Biochemist: The site includes an aspartate on a strand, just past an asparagine-glycine loop. It belongs to the thiamine biosynthesis protein ThiS from Neorickettsia, and the binder is an antibody Fv.

The target sequence is: MSDKEKIIINVNGDNIAVEPGTTLSDLVHLLKLDTSQMAVELNQIIIPRSLYGEHVLKAGDSVEIVEFVGGG

The starting design is: VH: EVQLVESGGGLVQPGGSLRLSCVASGFTIGLKTMNWVRQAPGKGLEWLSYIVRGSDETYYADSVKGRFTISRDNAKNSMYLQMNSLRAEDTAVYYCVRSGLFIIDEDFVQWLDSWGQGTLVTVSS VL: DIVMTQSPLSLPVTPGEPASISCRSSQSLVFNGYNALDWYLQKPGQSPQLLIYLASNRASGVPDRFSGSGSGTDFTLKISRVEAEDVGVYYCMQSLDLPTFGQGTRLEIK

Here is the predicted structure of the unmutated complex.
Amino acid sequence: MSDKEKIIINVNGDNIAVEPGTTLSDLVHLLKLDTSQMAVELNQIIIPRSLYGEHVLKAGDSVEIVEFVGGG
Amino acid sequence: EVQLVESGGGLVQPGGSLRLSCVASGFTIGLKTMNWVRQAPGKGLEWLSYIVRGSDETYYADSVKGRFTISRDNAKNSMYLQMNSLRAEDTAVYYCVRSGLFIIDEDFVQWLDSWGQGTLVTVSS
Amino acid sequence: DIVMTQSPLSLPVTPGEPASISCRSSQSLVFNGYNALDWYLQKPGQSPQLLIYLASNRASGVPDRFSGSGSGTDFTLKISRVEAEDVGVYYCMQSLDLPTFGQGTRLEIK
Repeated sequence: MSDKEKIIINVNGDNIAVEPGTTLSDLVHLLKLDTSQMAVELNQIIIPRSLYGEHVLKAGDSVEIVEFVGGG
Repeated sequence: EVQLVESGGGLVQPGGSLRLSCVASGFTIGLKTMNWVRQAPGKGLEWLSYIVRGSDETYYADSVKGRFTISRDNAKNSMYLQMNSLRAEDTAVYYCVRSGLFIIDEDFVQWLDSWGQGTLVTVSS
Repeated sequence: DIVMTQSPLSLPVTPGEPASISCRSSQSLVFNGYNALDWYLQKPGQSPQLLIYLASNRASGVPDRFSGSGSGTDFTLKISRVEAEDVGVYYCMQSLDLPTFGQGTRLEIK
């Protein structure tokens, strides 16, 4: 029986259900993103890669991922 | 503003090959799940393939599996459909289509939120 | 494959009157409490456009005279008052598995 609801966040226009307490670091791993070539905005604020683990996502958060152009 | 522009359609003989291109603007193509959908003249819509956001995972309808290959070039913000062993029944307008997703755990469902104008492929002797 | 069956296939409607289109799937489309069912409209000479996603959510810019309902295997698209610009072919699509479309419903003004 469900005793808690997942929260829904938006990532580049996609709706993603995650557990409460999910961090930005957890999100990156869940989505299998290669962070070496991208910048992440949380609610229009760029978050340094070193701080992903400190940002706990909340329902309705908007995450924009911007890839750097160029080779891999 | 989101735009998808297909090109590369034309007349090709049965057994031939053709590569379709789709150029995206207004979003980063590599961060979205992208699809090809076709419509034979006077007929309904048929989903053909998608390539999963952020990865190389690709999926195909049985009707084209083994003959068509979807791919993406993120540096050019472009998607392609390589069509081989073409048949008369492949004659259709081909649409480049972007998905919106609803993702839970490692699974998802989708809706087709943006469509290109389509490019016509005619397979005829 | 999940088979999507639409009815009717042809729908002549008097302007200003309501219209209803049915879509039935060969198996349940429930995904974690949501229904993986969308509706699309293809107006004459145009590419398809999204109308409704997850059974009941209107896409941006879609007039509120369009509404979607249903659950599981039975879904309905309703137009409360048909306008001339609503002419075209309506398709339902499931995405619980690899996407498949219904065969389409042609709506025409009579």

Structural biologist: That aspartate is target D14. Numbering is sequential along each chain, with HC marking the antibody's heavy chain and LC its light chain. All the structures and binding outcomes here come from computation, not measurement.

Biochemist: The first variant is HC L31N + HC D105Q. In CDR-H1, HC L31 rests against target I65 and E67, and in CDR-H3, HC D105 forms a salt bridge with target K6. What happens?

Structural biologist: Predicted affinity falls sharply, and the variant cannot be placed reliably on the target. A greasy side chain turns polar and a charge disappears, so either mutation could be responsible. The starting sequence remains the working design.

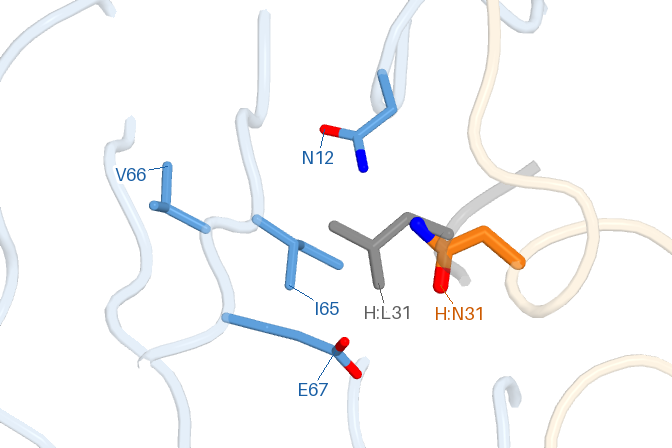
HC L31N is shown near target I65 and E67, with the old side chain gray, the new one orange and target residues blue. Only one of the repeated predictions is pictured each time, with dashes for its possible hydrogen bonds; only those that persist from model to model count as bonds in the text.

Biochemist: What about HC S99H + HC I103L, both in CDR-H3? HC S99 grazes target D14. HC I103 lies against target I16 and makes backbone hydrogen bonds with N15 and A17.

Structural biologist: There is a steep fall in predicted affinity, with no trustworthy binding geometry. Those hydrogen bonds resemble the pairing of two strands, which beta-branched isoleucine may support better than leucine. Histidine could also crowd the space that serine occupies.

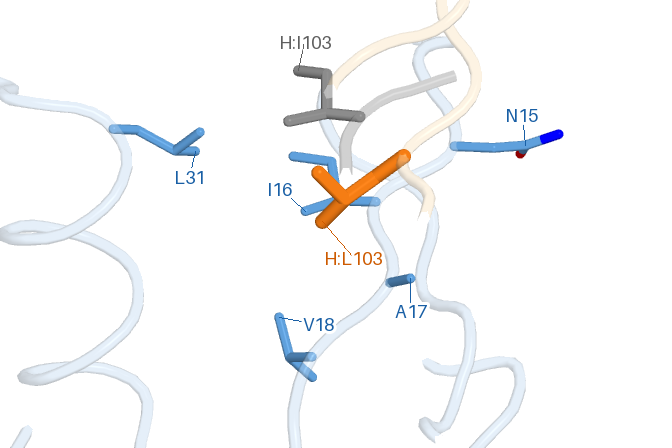
HC I103L, laid onto the earlier design's pose, is shown beside target N15, I16 and A17.

Biochemist: HC R53, in CDR-H2, forms a salt bridge with target D14. How does HC R53Q fare?

Structural biologist: Predicted affinity falls, and the binding mode becomes uncertain. Glutamine can donate hydrogen bonds but carries no charge, which suggests that this design benefits from a positive partner for the aspartate.

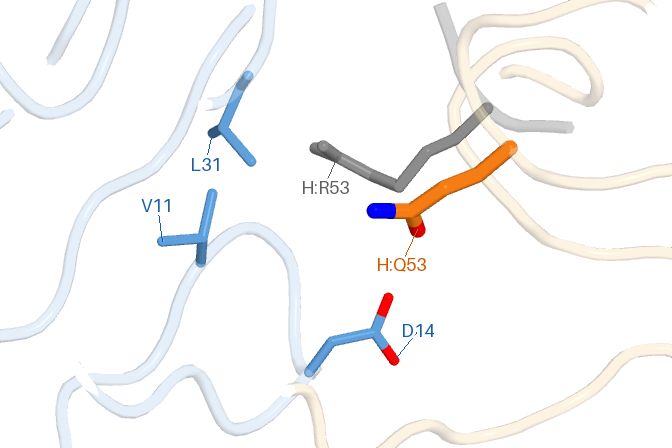
HC R53Q is shown with target V11, D14 and L31.

Biochemist: Next is HC F102L in CDR-H3, where the phenylalanine ring leans on target I8 and N15.

Structural biologist: Predicted affinity rises, and this becomes the working design. Leucine keeps the contact with target N15 but loses I8, and HC I104 no longer reaches target K6. The contacts alone don't explain the gain, though leucine may sit more easily beside the strand than a rigid ring does.

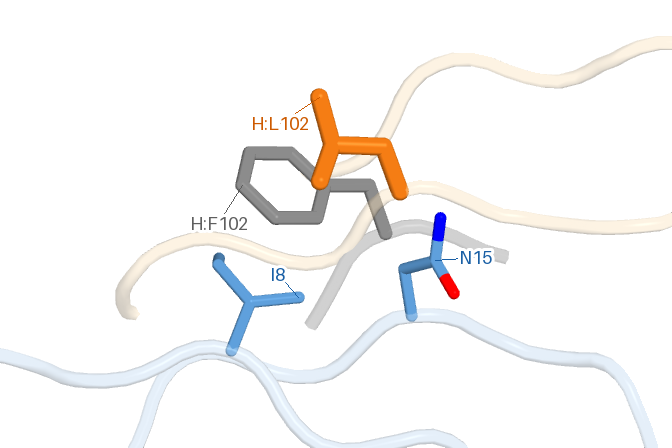
HC F102L is shown next to target I8 and N15.

Biochemist: Then comes HC L31Y + HC K32S in CDR-H1. HC L31 now touches target I65. HC K32 hydrogen-bonds to the backbone of target N12 and forms a salt bridge with D14.

Structural biologist: Here predicted affinity falls a long way. The tyrosine hydrogen-bonds to target E67 in place of the I65 contact, while the short serine makes no lasting contact. Losing the lysine's interactions is a plausible cause, although the tyrosine may share the blame.

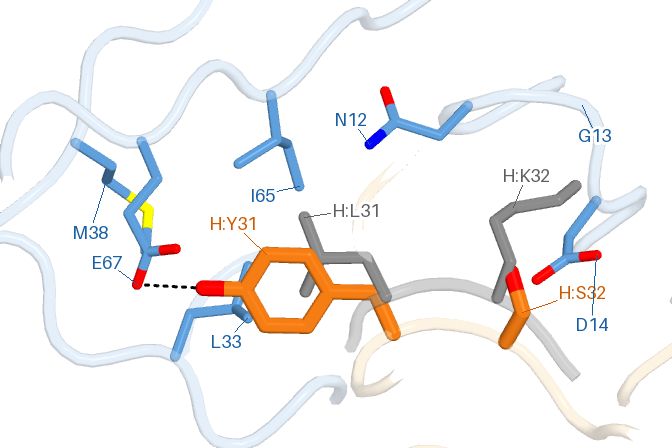
HC L31Y + HC K32S is shown with target N12, D14, I65 and E67.

Biochemist: And HC L102N + HC D105S? The leucine sits against target N15, and the aspartate pairs with target K6.

Structural biologist: The result is a large fall in predicted affinity, and no dependable complex emerges. Asparagine is close to leucine in size but polar, and serine cannot make a salt bridge. Both could loosen the grip of CDR-H3, and their effects can't be separated.

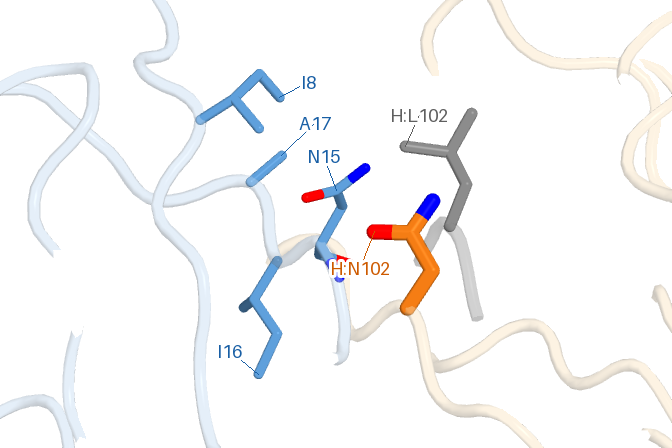
HC L102N is shown near target I8, N15, I16 and A17.

Biochemist: Take HC R53T + HC I104P. The arginine bridges to target D14, and the isoleucine, in CDR-H3, contacts target A17.

Structural biologist: Predicted affinity falls heavily, leaving the antibody's placement in doubt. Threonine removes the charge, as glutamine did. Proline lacks a backbone NH and restricts the chain right beside HC I103, so it may also distort the strand pairing.

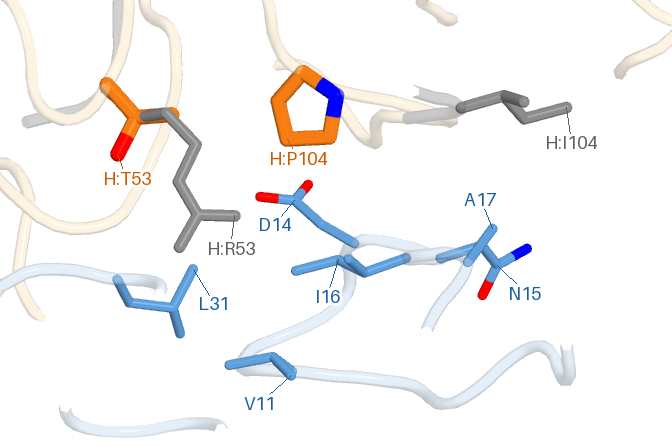
HC R53T + HC I104P, laid onto the earlier design's pose, is shown with target D14 through A17.

Biochemist: What does HC T28I + LC N32Y do? HC T28, in CDR-H1, touches target E67, while LC N32, in CDR-L1, has no consistent contact.

Structural biologist: It brings a rise in predicted affinity, and both mutations enter the working design. The isoleucine covers target V66 as well as E67, and the tyrosine just brushes target D3. Extra nonpolar contact on that strand is a reasonable explanation, but neither mutation is tested alone.

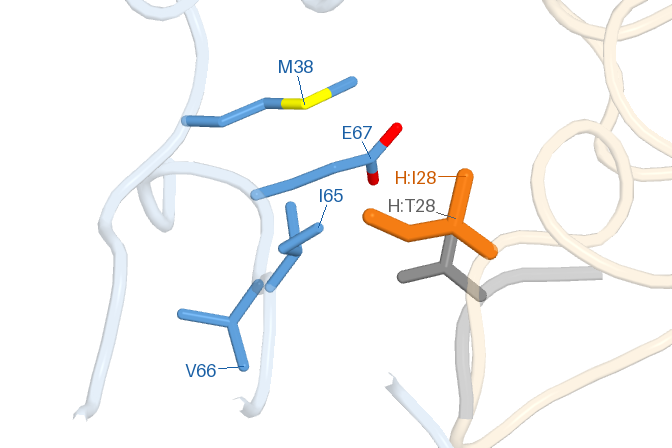
HC T28I is shown with target M38, I65, V66 and E67.

Biochemist: How about HC L102V, replacing the leucine that lies against target N15?

Structural biologist: Predicted affinity falls drastically, and the docking is no longer reliable. Valine is nonpolar too, but it is shorter and branches closer to the backbone. Since phenylalanine is tolerated and leucine preferred, the position seems to need some reach as well as hydrophobicity.

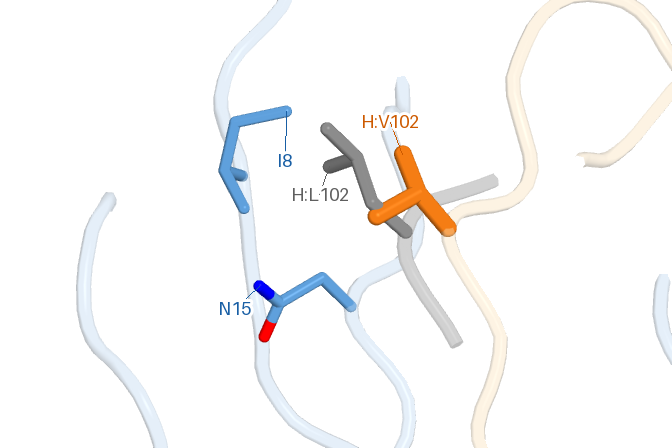
HC L102V is shown beside target I8 and N15.

Biochemist: Next door is HC L101Y. That leucine rests on target D14, and its backbone hydrogen-bonds to D14 and N15.

Structural biologist: The fall in predicted affinity is severe, with no convincing bound arrangement. Tyrosine offers the same backbone atoms, so its broad, rigid ring may be hard to fit while those hydrogen bonds stay in place.

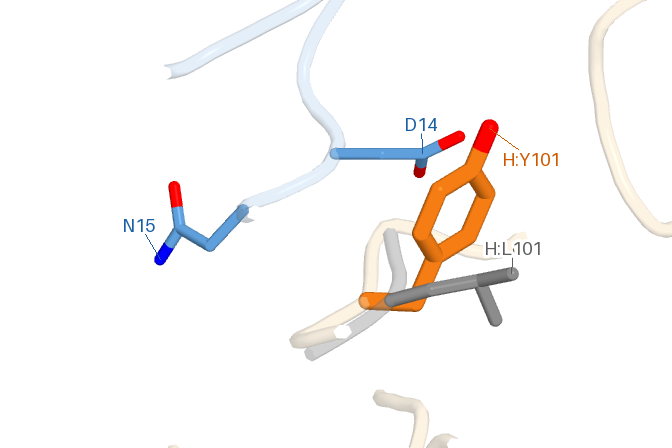
HC L101Y, laid onto the earlier design's pose, is shown with target D14 and N15.

Biochemist: Now consider HC I29F + HC G100L. HC I29, in CDR-H1, makes no regular contact with the target, and HC G100, in CDR-H3, only skims target G13 and D14.

Structural biologist: Predicted affinity rises, so the working design takes both. The leucine settles against target G13, whose lack of a side chain leaves backbone open to cover. The phenylalanine stays off the target, but HC I28 gains contact with target I65, perhaps through a shift in CDR-H1. Either mutation could drive the gain, which comes despite HC R53 losing its salt bridge to target D14.

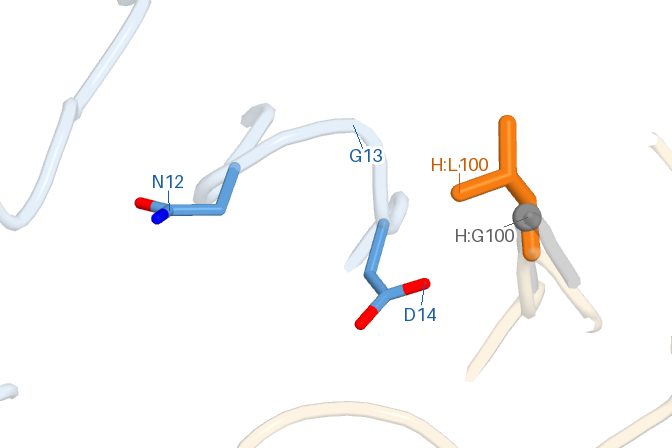
HC G100L is shown next to target N12, G13 and D14.

Biochemist: What about HC K32D + LC Y32D? The lysine engages the backbone of target N12 and the charge of D14, and the tyrosine now lightly touches target M1.

Structural biologist: Predicted affinity falls steeply. HC D32 puts a negative charge close to target D14, and LC D32 finds no stable partner. HC R53 regains its salt bridge, but HC I28 loses target I65, V66 and E67. Repulsion between the aspartates probably contributes, and may dislodge CDR-H1.

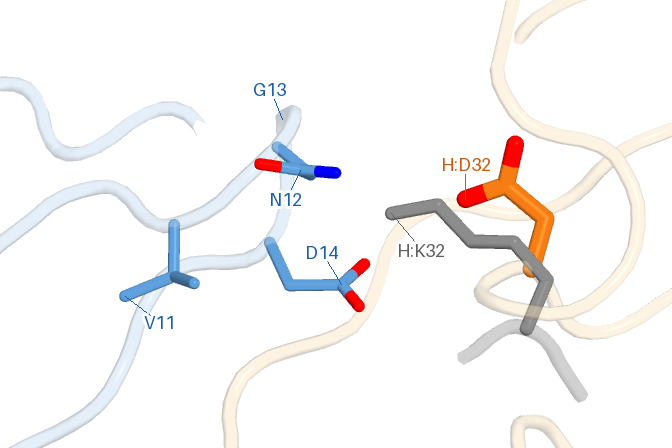
HC K32D is shown with target V11, N12, G13 and D14.

Biochemist: Then there is HC S99T + HC L101I. The serine is in slight contact with target D14, and the leucine lies on D14 while its backbone bonds to D14 and N15.

Structural biologist: With this pair, predicted affinity falls. The new residues keep the same contacts, so those offer no explanation. Both mutations add branching next to the backbone, which might strain the loop.

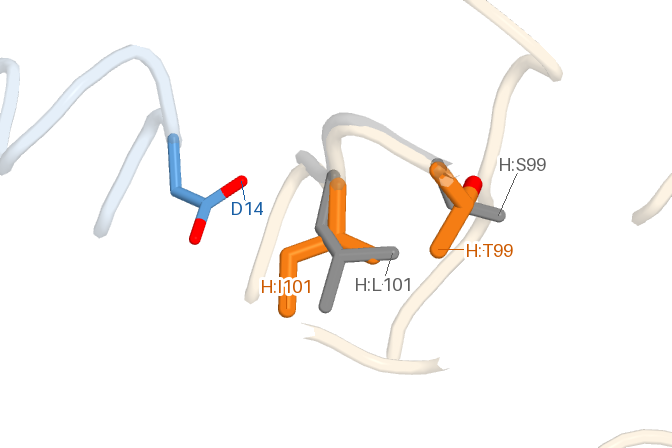
HC S99T + HC L101I is shown beside target D14.

Biochemist: HC I28 spans target I65, V66 and E67. What comes of HC I28M?

Structural biologist: Predicted affinity is essentially unchanged, and the working design keeps isoleucine. Methionine covers the same residues, so this patch appears to accept nonpolar side chains of different shapes.

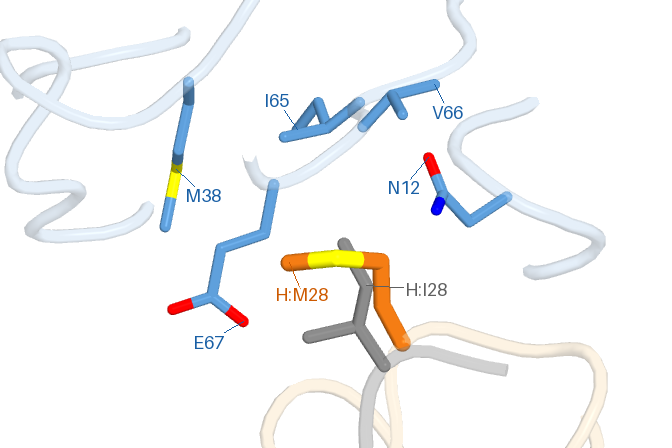
HC I28M is shown with target I65, V66 and E67.

Biochemist: And HC K32Y, replacing the lysine that bonds to the target N12 backbone and pairs with D14?

Structural biologist: Predicted affinity falls by a wide margin. Tyrosine preserves the hydrogen bond to target N12 but cannot form the salt bridge, and the return of the HC R53 bridge doesn't compensate. Alongside the serine and aspartate variants, this single mutation suggests that the positive charge at HC position 32 matters.

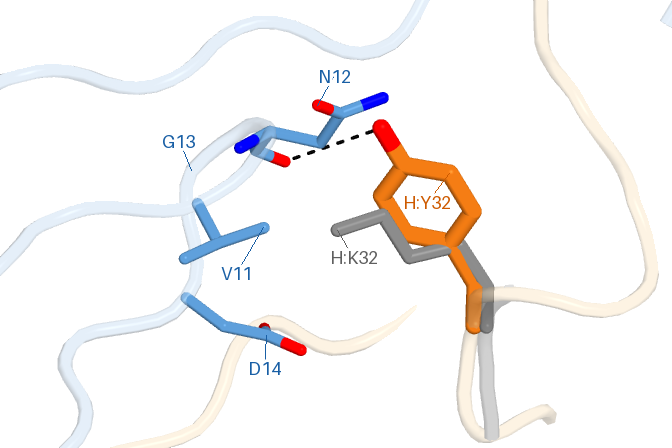
HC K32Y is shown near target N12, G13 and D14.

Biochemist: How does HC L101R + LC Y32F do? The leucine has its side chain against target D14 and its backbone bonded to D14 and N15, while the tyrosine grazes target M1.

Structural biologist: Predicted affinity holds about level, so the working design stays. Arginine retains the backbone hydrogen bonds, but it loses the side-chain packing on target D14 and forms no salt bridge. The phenylalanine makes no persistent contact. Unless the effects cancel, HC position 101 seems to work mainly through its backbone, accommodating a flexible side chain better than a ring.

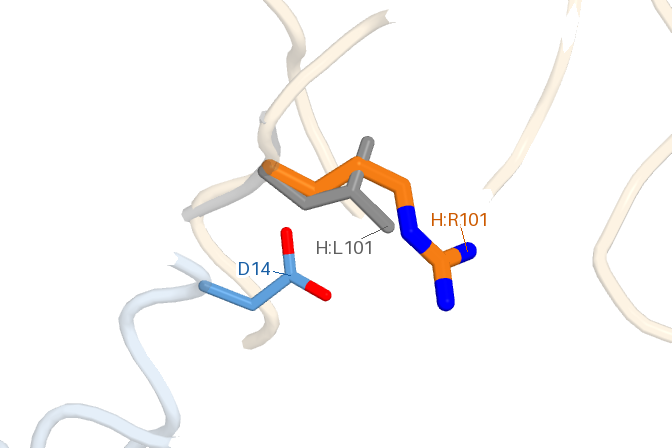
HC L101R is shown next to target D14.

Biochemist: Which design is best overall?

Structural biologist: The one carrying HC T28I + HC I29F + HC G100L + HC F102L + LC N32Y. Its predicted affinity is far above that of the start, and its interface is modelled with confidence.

Its sequence is: VH: EVQLVESGGGLVQPGGSLRLSCVASGFIFGLKTMNWVRQAPGKGLEWLSYIVRGSDETYYADSVKGRFTISRDNAKNSMYLQMNSLRAEDTAVYYCVRSLLLIIDEDFVQWLDSWGQGTLVTVSS VL: DIVMTQSPLSLPVTPGEPASISCRSSQSLVFYGYNALDWYLQKPGQSPQLLIYLASNRASGVPDRFSGSGSGTDFTLKISRVEAEDVGVYYCMQSLDLPTFGQGTRLEIK

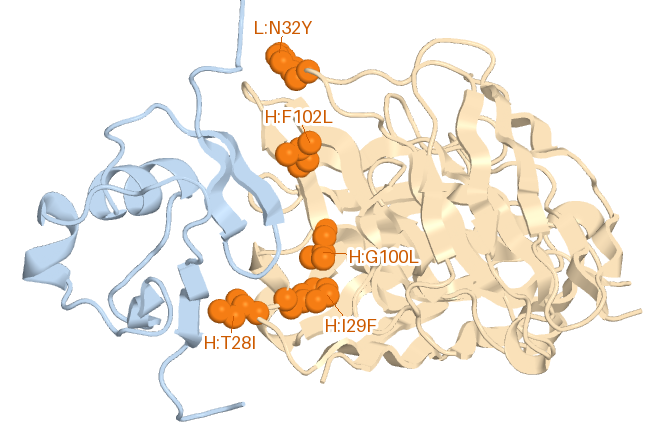
The whole final complex is shown with the target pale blue, the binder pale orange and the side chains that differ from the start as orange spheres.

Biochemist: So what does this target want from a binder?

Structural biologist: The predictions favor a CDR-H3 that runs along target D14 to A17, held by backbone hydrogen bonds from HC L101 and HC I103. They favor lysine at HC position 32, where it serves both target N12 and D14, and leucine at HC position 102, against target N15.

Around that core, the best design supplies nonpolar cover. HC I28, for which methionine does about as well, lies over target I65 to E67, with HC L31 on I65, HC L100 on G13 and HC I104 on A17. HC D105 pairs with target K6, though its own contribution is never isolated. HC R53 appears to help in the starting design, but its salt bridge is absent from the best one.

The predictions argue against a neutral or acidic residue at HC position 32, tyrosine at HC position 101 and valine at HC position 102. With less certainty, because those mutations come in pairs, they also discourage proline beside the paired strand and polar replacements for the interface leucines at HC positions 31 and 102.